# Substitutions in a nanobody against a PilZ domain-containing protein

The starting design is a 121-residue nanobody that sits against strands and loops of its target, a PilZ domain-containing protein from unclassified Acidobacteriota. All structures and binding changes here are computed predictions, not measurements.

Target: MDDERRSDRRVGVNLSTRWRGVTGSHEGRIEDLSVNGCFVNTKGAADVGEIISLLIKRPSGQWLPLRGKVVSTQQLVGFSLSFSILDEKEQQSLRELVEIHA

Starting nanobody: QVQLQESGGGLVQAGGSLRLSCAASGRTDGIRAMGWFRQAPGKEREFVAAIFRFSGNTNYADSVKGRFTISRDNAKNTVYLQMNSLKPEDTAVYYCAAAGIPNFDGSEDYWGQGTQVTVSS

Numbering is sequential along each chain, with no antibody scheme. CDR2 supplies most contacts: binder Phe52 rests against target Glu31, Phe39, Asn41 and Val77, while binder Ser55, Asn57 and Asn59 form hydrogen bonds nearby. In CDR1, Arg32 makes a salt bridge with target Asp32. Each candidate is built on, and compared with, the best design so far, called the current lead.

## A50W

Q: Does A50W make predicted binding tighter, looser or the same?

A: Much looser. Ala50 in CDR2 only grazes target Val77. Tryptophan presses against it, and binder Phe54 gains contact with target Val13. Despite the added contact, the large ring may crowd this spot.

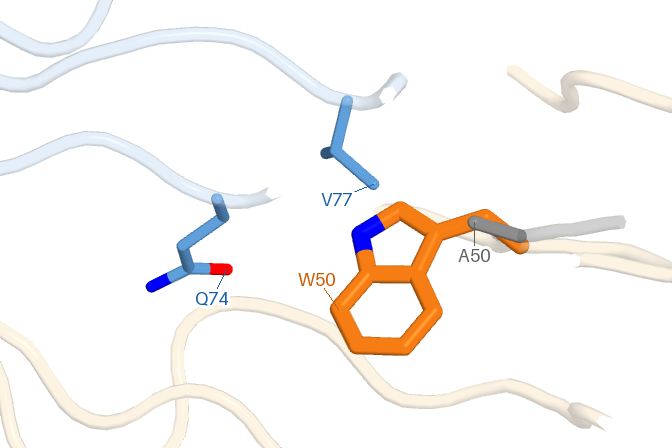
A50W near target Gln74 and Val77, with the old side chain gray, the new one orange and target residues blue. In every panel, a dashed line is a polar contact in that particular model; the text counts only contacts that most of the models share.

## A99L/D105G

Q: Is A99L/D105G a predicted gain or loss for binding?

A: Seemingly a gain, and this candidate becomes the current lead. In CDR3, Ala99 has no lasting target contact, whereas leucine reaches target Gln74. Neither Asp105 nor its glycine replacement holds a contact, and binder Asp109 loses its hydrogen bond to Gln74. Leucine's packing may help, but the two effects cannot be separated.

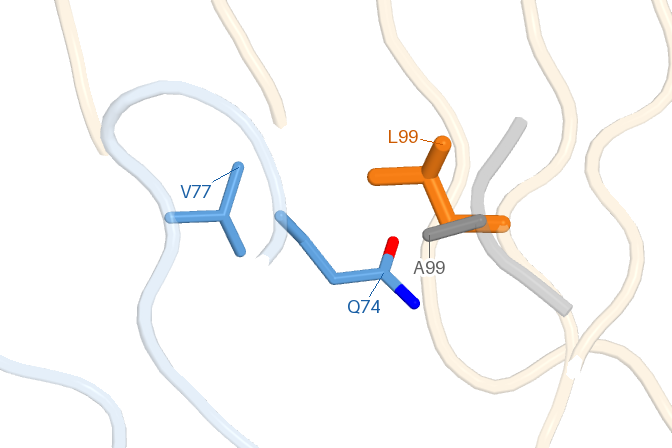
A99L with target Gln74 and Val77.

## N59H

Q: Is N59H expected to help or harm binding?

A: It harms it greatly. Asn59 in CDR2 hydrogen-bonds to target Asn41. With histidine the complex cannot be placed reliably, so the new contacts are unknown. The ring may be a poor stand-in for the small amide.

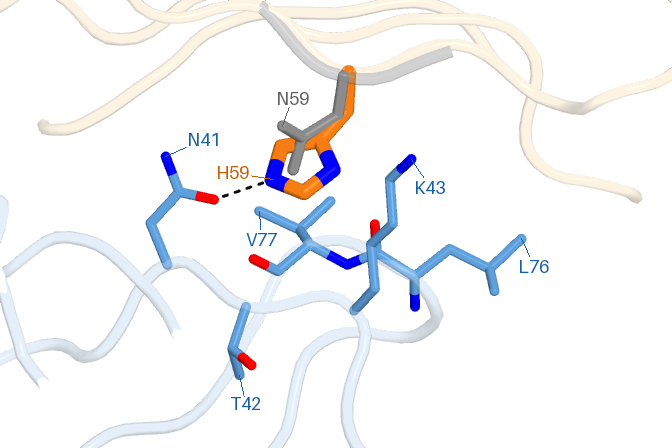
N59H with target Asn41, Thr42, Lys43, Leu76 and Val77.

## N57R/S107T

Q: What is the predicted verdict on binding for N57R/S107T?

A: Much looser. Asn57 in CDR2 hydrogen-bonds to target Asn14 and Glu31, while Ser107 in CDR3 only brushes target Ser72. The candidate has no dependable modelled arrangement. Replacing the well-connected asparagine is the likelier cause, though this pair cannot establish that.

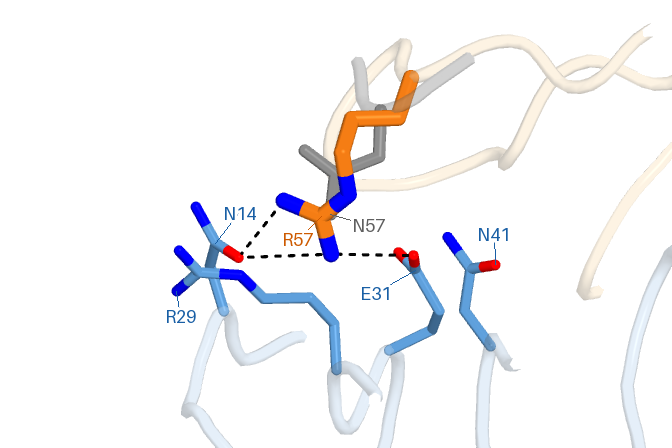
N57R with target Asn14, Arg29, Glu31 and Asn41.

## N57T

Q: Would you expect a binding gain or loss from N57T?

A: Seemingly a large loss. Threonine gives up both of Asn57's hydrogen bonds and only skims target Glu31 and Asn41. An amide can donate and accept through separate atoms, and the shorter, branched threonine probably cannot span the same partners.

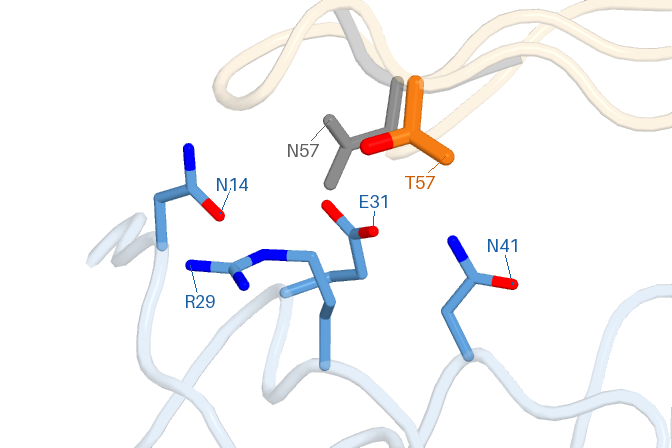
N57T with target Asn14, Arg29, Glu31 and Asn41.

## S107P

Q: Does S107P help or harm modelled binding?

A: Neither, really, so the current lead stands. Proline drops the binder's faint contact with target Ser72, suggesting that this contact contributes little.

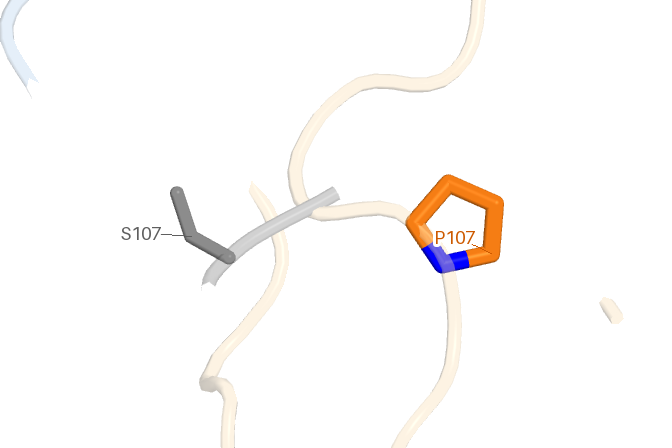
S107P, with the old binder laid onto the new pose and no target residue close enough to draw.

## L99R

Q: With L99R, is predicted binding tighter, looser or unchanged?

A: Looser. Arginine keeps leucine's packing against target Gln74 and adds a hydrogen bond to it. That bond may not repay the cost of confining a long, charged side chain and stripping away its water.

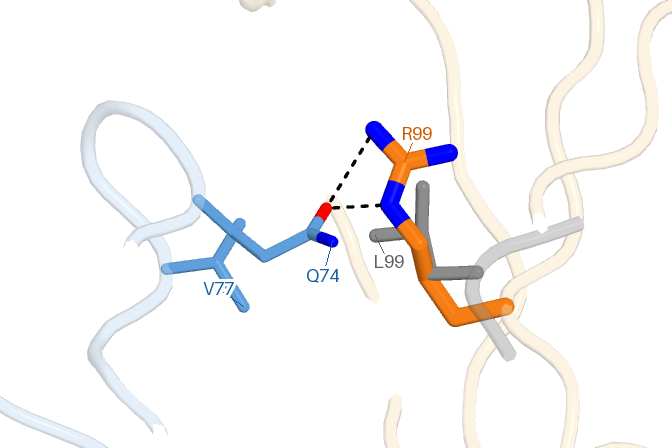
L99R with target Gln74 and Val77.

## F52N/S55T

Q: Does F52N/S55T count as a predicted binding gain or loss?

A: Seemingly a large loss. Binder Phe52 covers the patch around target Phe39 and Val77, while Ser55 touches target Asn14 and hydrogen-bonds to Glu31. After both substitutions the binder's placement is uncertain. Losing the aromatic ring is a plausible cause, but threonine could contribute.

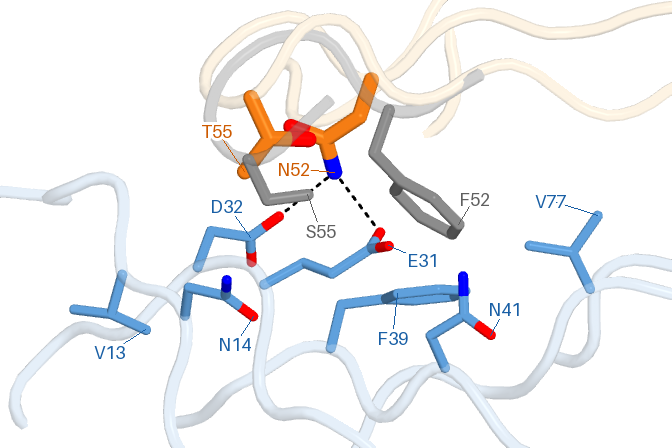
F52N/S55T with target residues including Asn14, Glu31, Phe39, Asn41 and Val77.

## F52L

Q: Is F52L predicted to help or harm binding?

A: It harms it. Leucine touches the same target residues as phenylalanine. The backbones of binder Arg53 and Phe54 gain hydrogen bonds to target Glu31, and Phe54 also leans on it, but binder Asn57 loses its bond there. A smaller side chain apparently lets CDR2 settle less favorably.

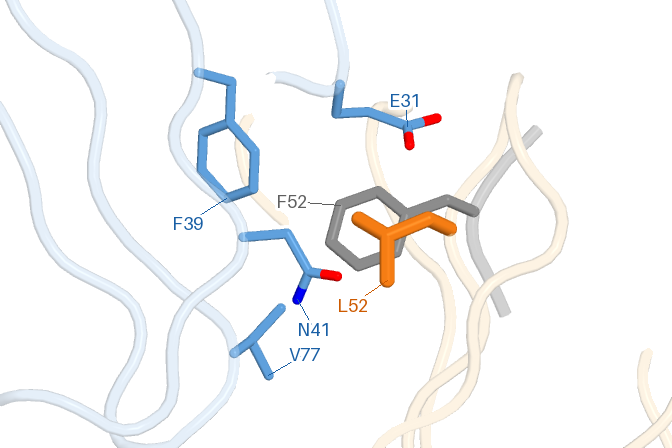
F52L with target Glu31, Phe39, Asn41 and Val77.

## R32Y

Q: How does R32Y leave computed binding: tighter, looser or the same?

A: Much looser. Tyrosine keeps the contact with target Phe39 and removes a positive charge near target Arg10, but forfeits the salt bridge to target Asp32. Binder Ile101, Asn103 and Phe104 gain contacts with target Phe39, Val71 and Gly37, respectively. The charge pair seems to outweigh all of this.

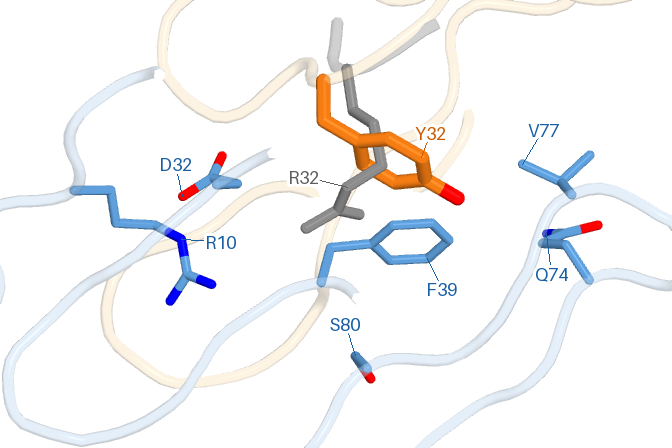
R32Y with target residues including Arg10, Asp32 and Phe39.

## N59L

Q: Is N59L a gain or a loss for modelled binding?

A: Seemingly a large loss. Leucine lies against target Asn41 and Val77 but cannot form Asn59's hydrogen bond to Asn41. Since histidine also fares badly, the position appears to need asparagine's particular shape and polarity.

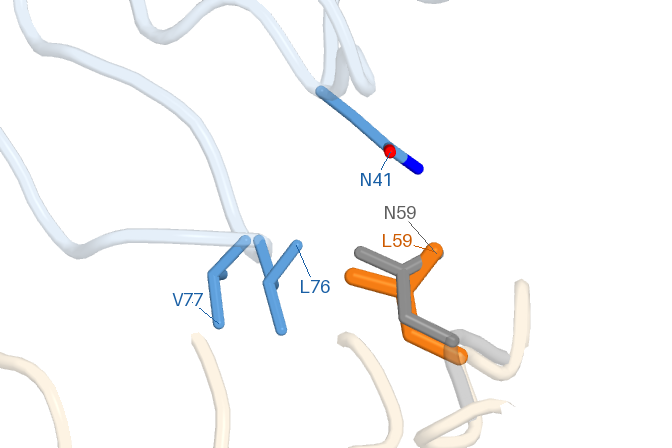
N59L with target Asn41, Leu76 and Val77.

## S107T

Q: Should we expect S107T alone to help or harm binding?

A: It helps, and this candidate becomes the current lead. Threonine, like serine, only brushes target Ser72, so the contacts do not explain the gain. The result also points to N57R as the trouble in the earlier pair.

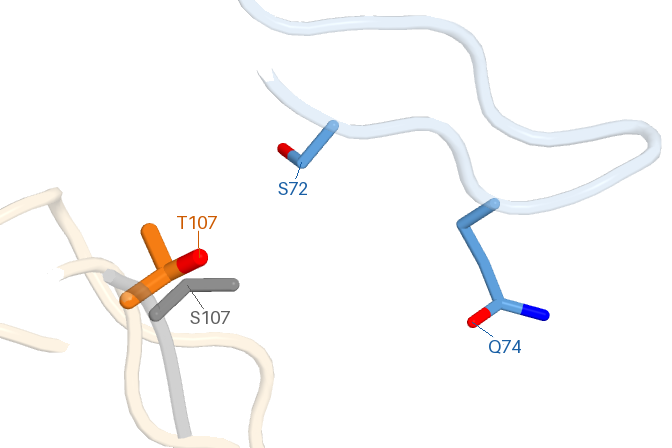
S107T with target Ser72 and Gln74.

## F54G/N57S

Q: Does F54G/N57S tighten or loosen predicted binding, or neither?

A: It loosens it greatly. Glycine removes the CDR2 ring that rests on target Gly12. Serine loses Asn57's bonds to target Asn14 and Glu31, keeping only glancing contact with Glu31 and Asn41. This echoes N57T, but each substitution's share is unknown.

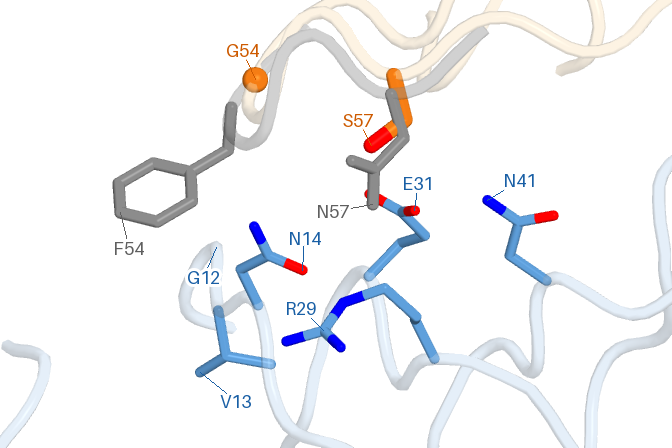
F54G/N57S with target residues including Gly12, Asn14, Glu31 and Asn41.

## D109N

Q: Does D109N bring a computed binding gain or loss?

A: Seemingly a loss. Asp109 in CDR3 now only grazes target Gln74, and asparagine hydrogen-bonds to it. Binder Arg32 also gains a bond to target Ser80, while binder Phe54 and Thr107 settle against target Asp32 and Ser72. These added contacts leave the loss unexplained, though the negative charge may matter.

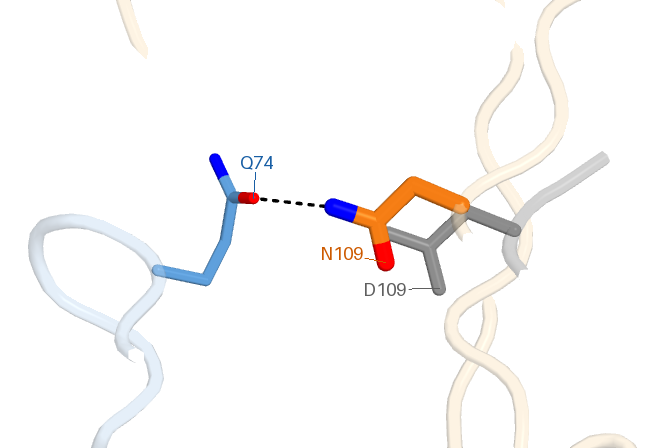
D109N with target Gln74.

## G100V

Q: Does G100V help or harm predicted binding?

A: Neither, really, and it is not carried forward. Neither glycine nor valine holds a target contact at this CDR3 position, which seems to have room for a small branched side chain.

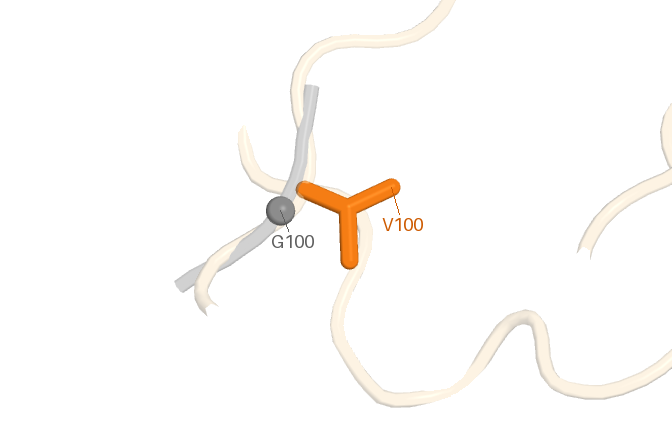
G100V, with no target residue close enough to draw.

## F52N/N57Y

Q: For F52N/N57Y, is modelled binding tighter, looser or the same?

A: Much looser. Asn52 trades the ring's packing for hydrogen bonds to target Glu31 and Asp32. Tyr57 bonds to target Asn14 but only touches Glu31. The binder shifts: its Arg32 swaps the salt bridge for a bond to target Gln74, its Phe54 moves from target Gly12 to Arg10 and Asp32, and its Ser55 leaves target Asn14. The new polar contacts apparently cannot replace the original fit.

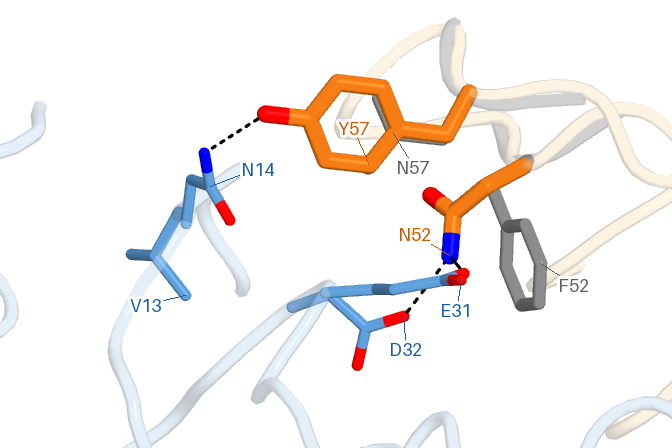
F52N/N57Y with target Val13, Asn14, Glu31 and Asp32, the old binder laid onto the new pose.

## E108K

Q: Is E108K an expected gain or loss for binding?

A: Seemingly a loss. Neither side chain holds a target contact at this CDR3 position. Binder Arg32 gains packing against target Arg10 and Asp32 and a bond to Ser80, while binder Ile101 loses its contact with Arg10. The charge reversal may act indirectly, through loop shape or electrostatics.

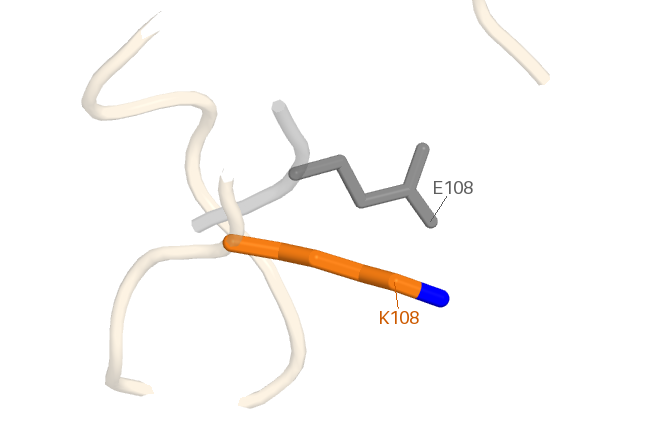
E108K, with no target residue close enough to draw.

## F52L with Thr107 present

Q: On the current lead, is F52L predicted to help or harm binding?

A: It harms it greatly. Leucine again covers the same patch, and target Glu31 again bonds to the backbones of binder Arg53 and Phe54 instead of Asn57. Binder Arg32 gains a bond to target Ser80, but binder Leu99 and Ile101 lose contact with target Val77 and Arg10. Those CDR3 losses may explain the larger penalty.

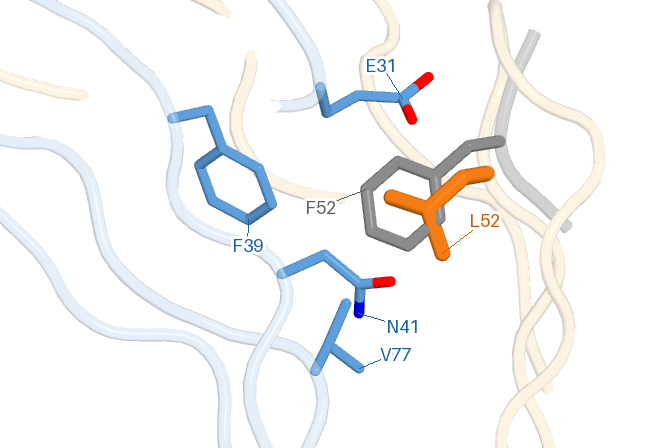
F52L with target Glu31, Phe39, Asn41 and Val77.

## What this target wants from a binder

The best design carries A99L/D105G/S107T. It is predicted to bind better than the start, with a confidently modelled interface.

Final nanobody: QVQLQESGGGLVQAGGSLRLSCAASGRTDGIRAMGWFRQAPGKEREFVAAIFRFSGNTNYADSVKGRFTISRDNAKNTVYLQMNSLKPEDTAVYYCAALGIPNFGGTEDYWGQGTQVTVSS

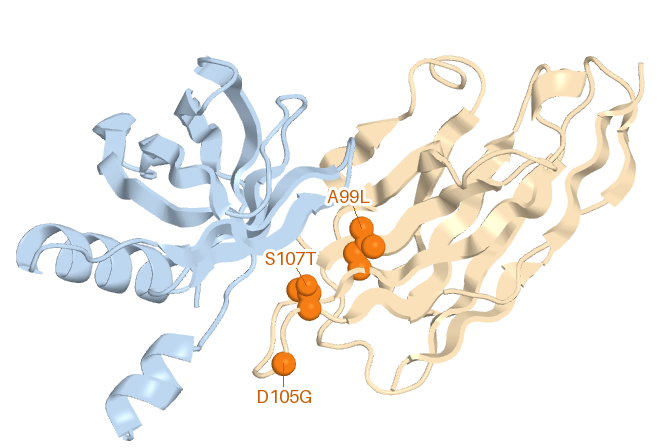
The final complex, with the target pale blue, the binder pale orange and side chains that differ from the start as orange spheres.

The predictions favor keeping the binder's CDR1 and CDR2 anchors. Position 32 suits arginine, paired with target Asp32. Position 52 suits phenylalanine's broad ring over target Glu31, Phe39, Asn41 and Val77. Positions 57 and 59 suit asparagine: the first bonds to target Asn14 and Glu31, the second to target Asn41 and the backbone of Leu76.

Nonpolar side chains surround these anchors in the final model. Binder Phe47 meets target Leu76 and Val77, binder Phe37 meets target Gln74, and binder Ile101 and Pro102 meet target Arg10, although none is varied here. In CDR3, the predictions favor leucine over arginine at 99, which ends up against target Val77, and threonine at 107.

They argue against tryptophan at binder position 50, against shrinking Phe52, and against trading Asp109 for asparagine or Glu108 for lysine. Above all, they discourage giving up an established salt bridge or CDR2 side-chain hydrogen bond for extra contact elsewhere.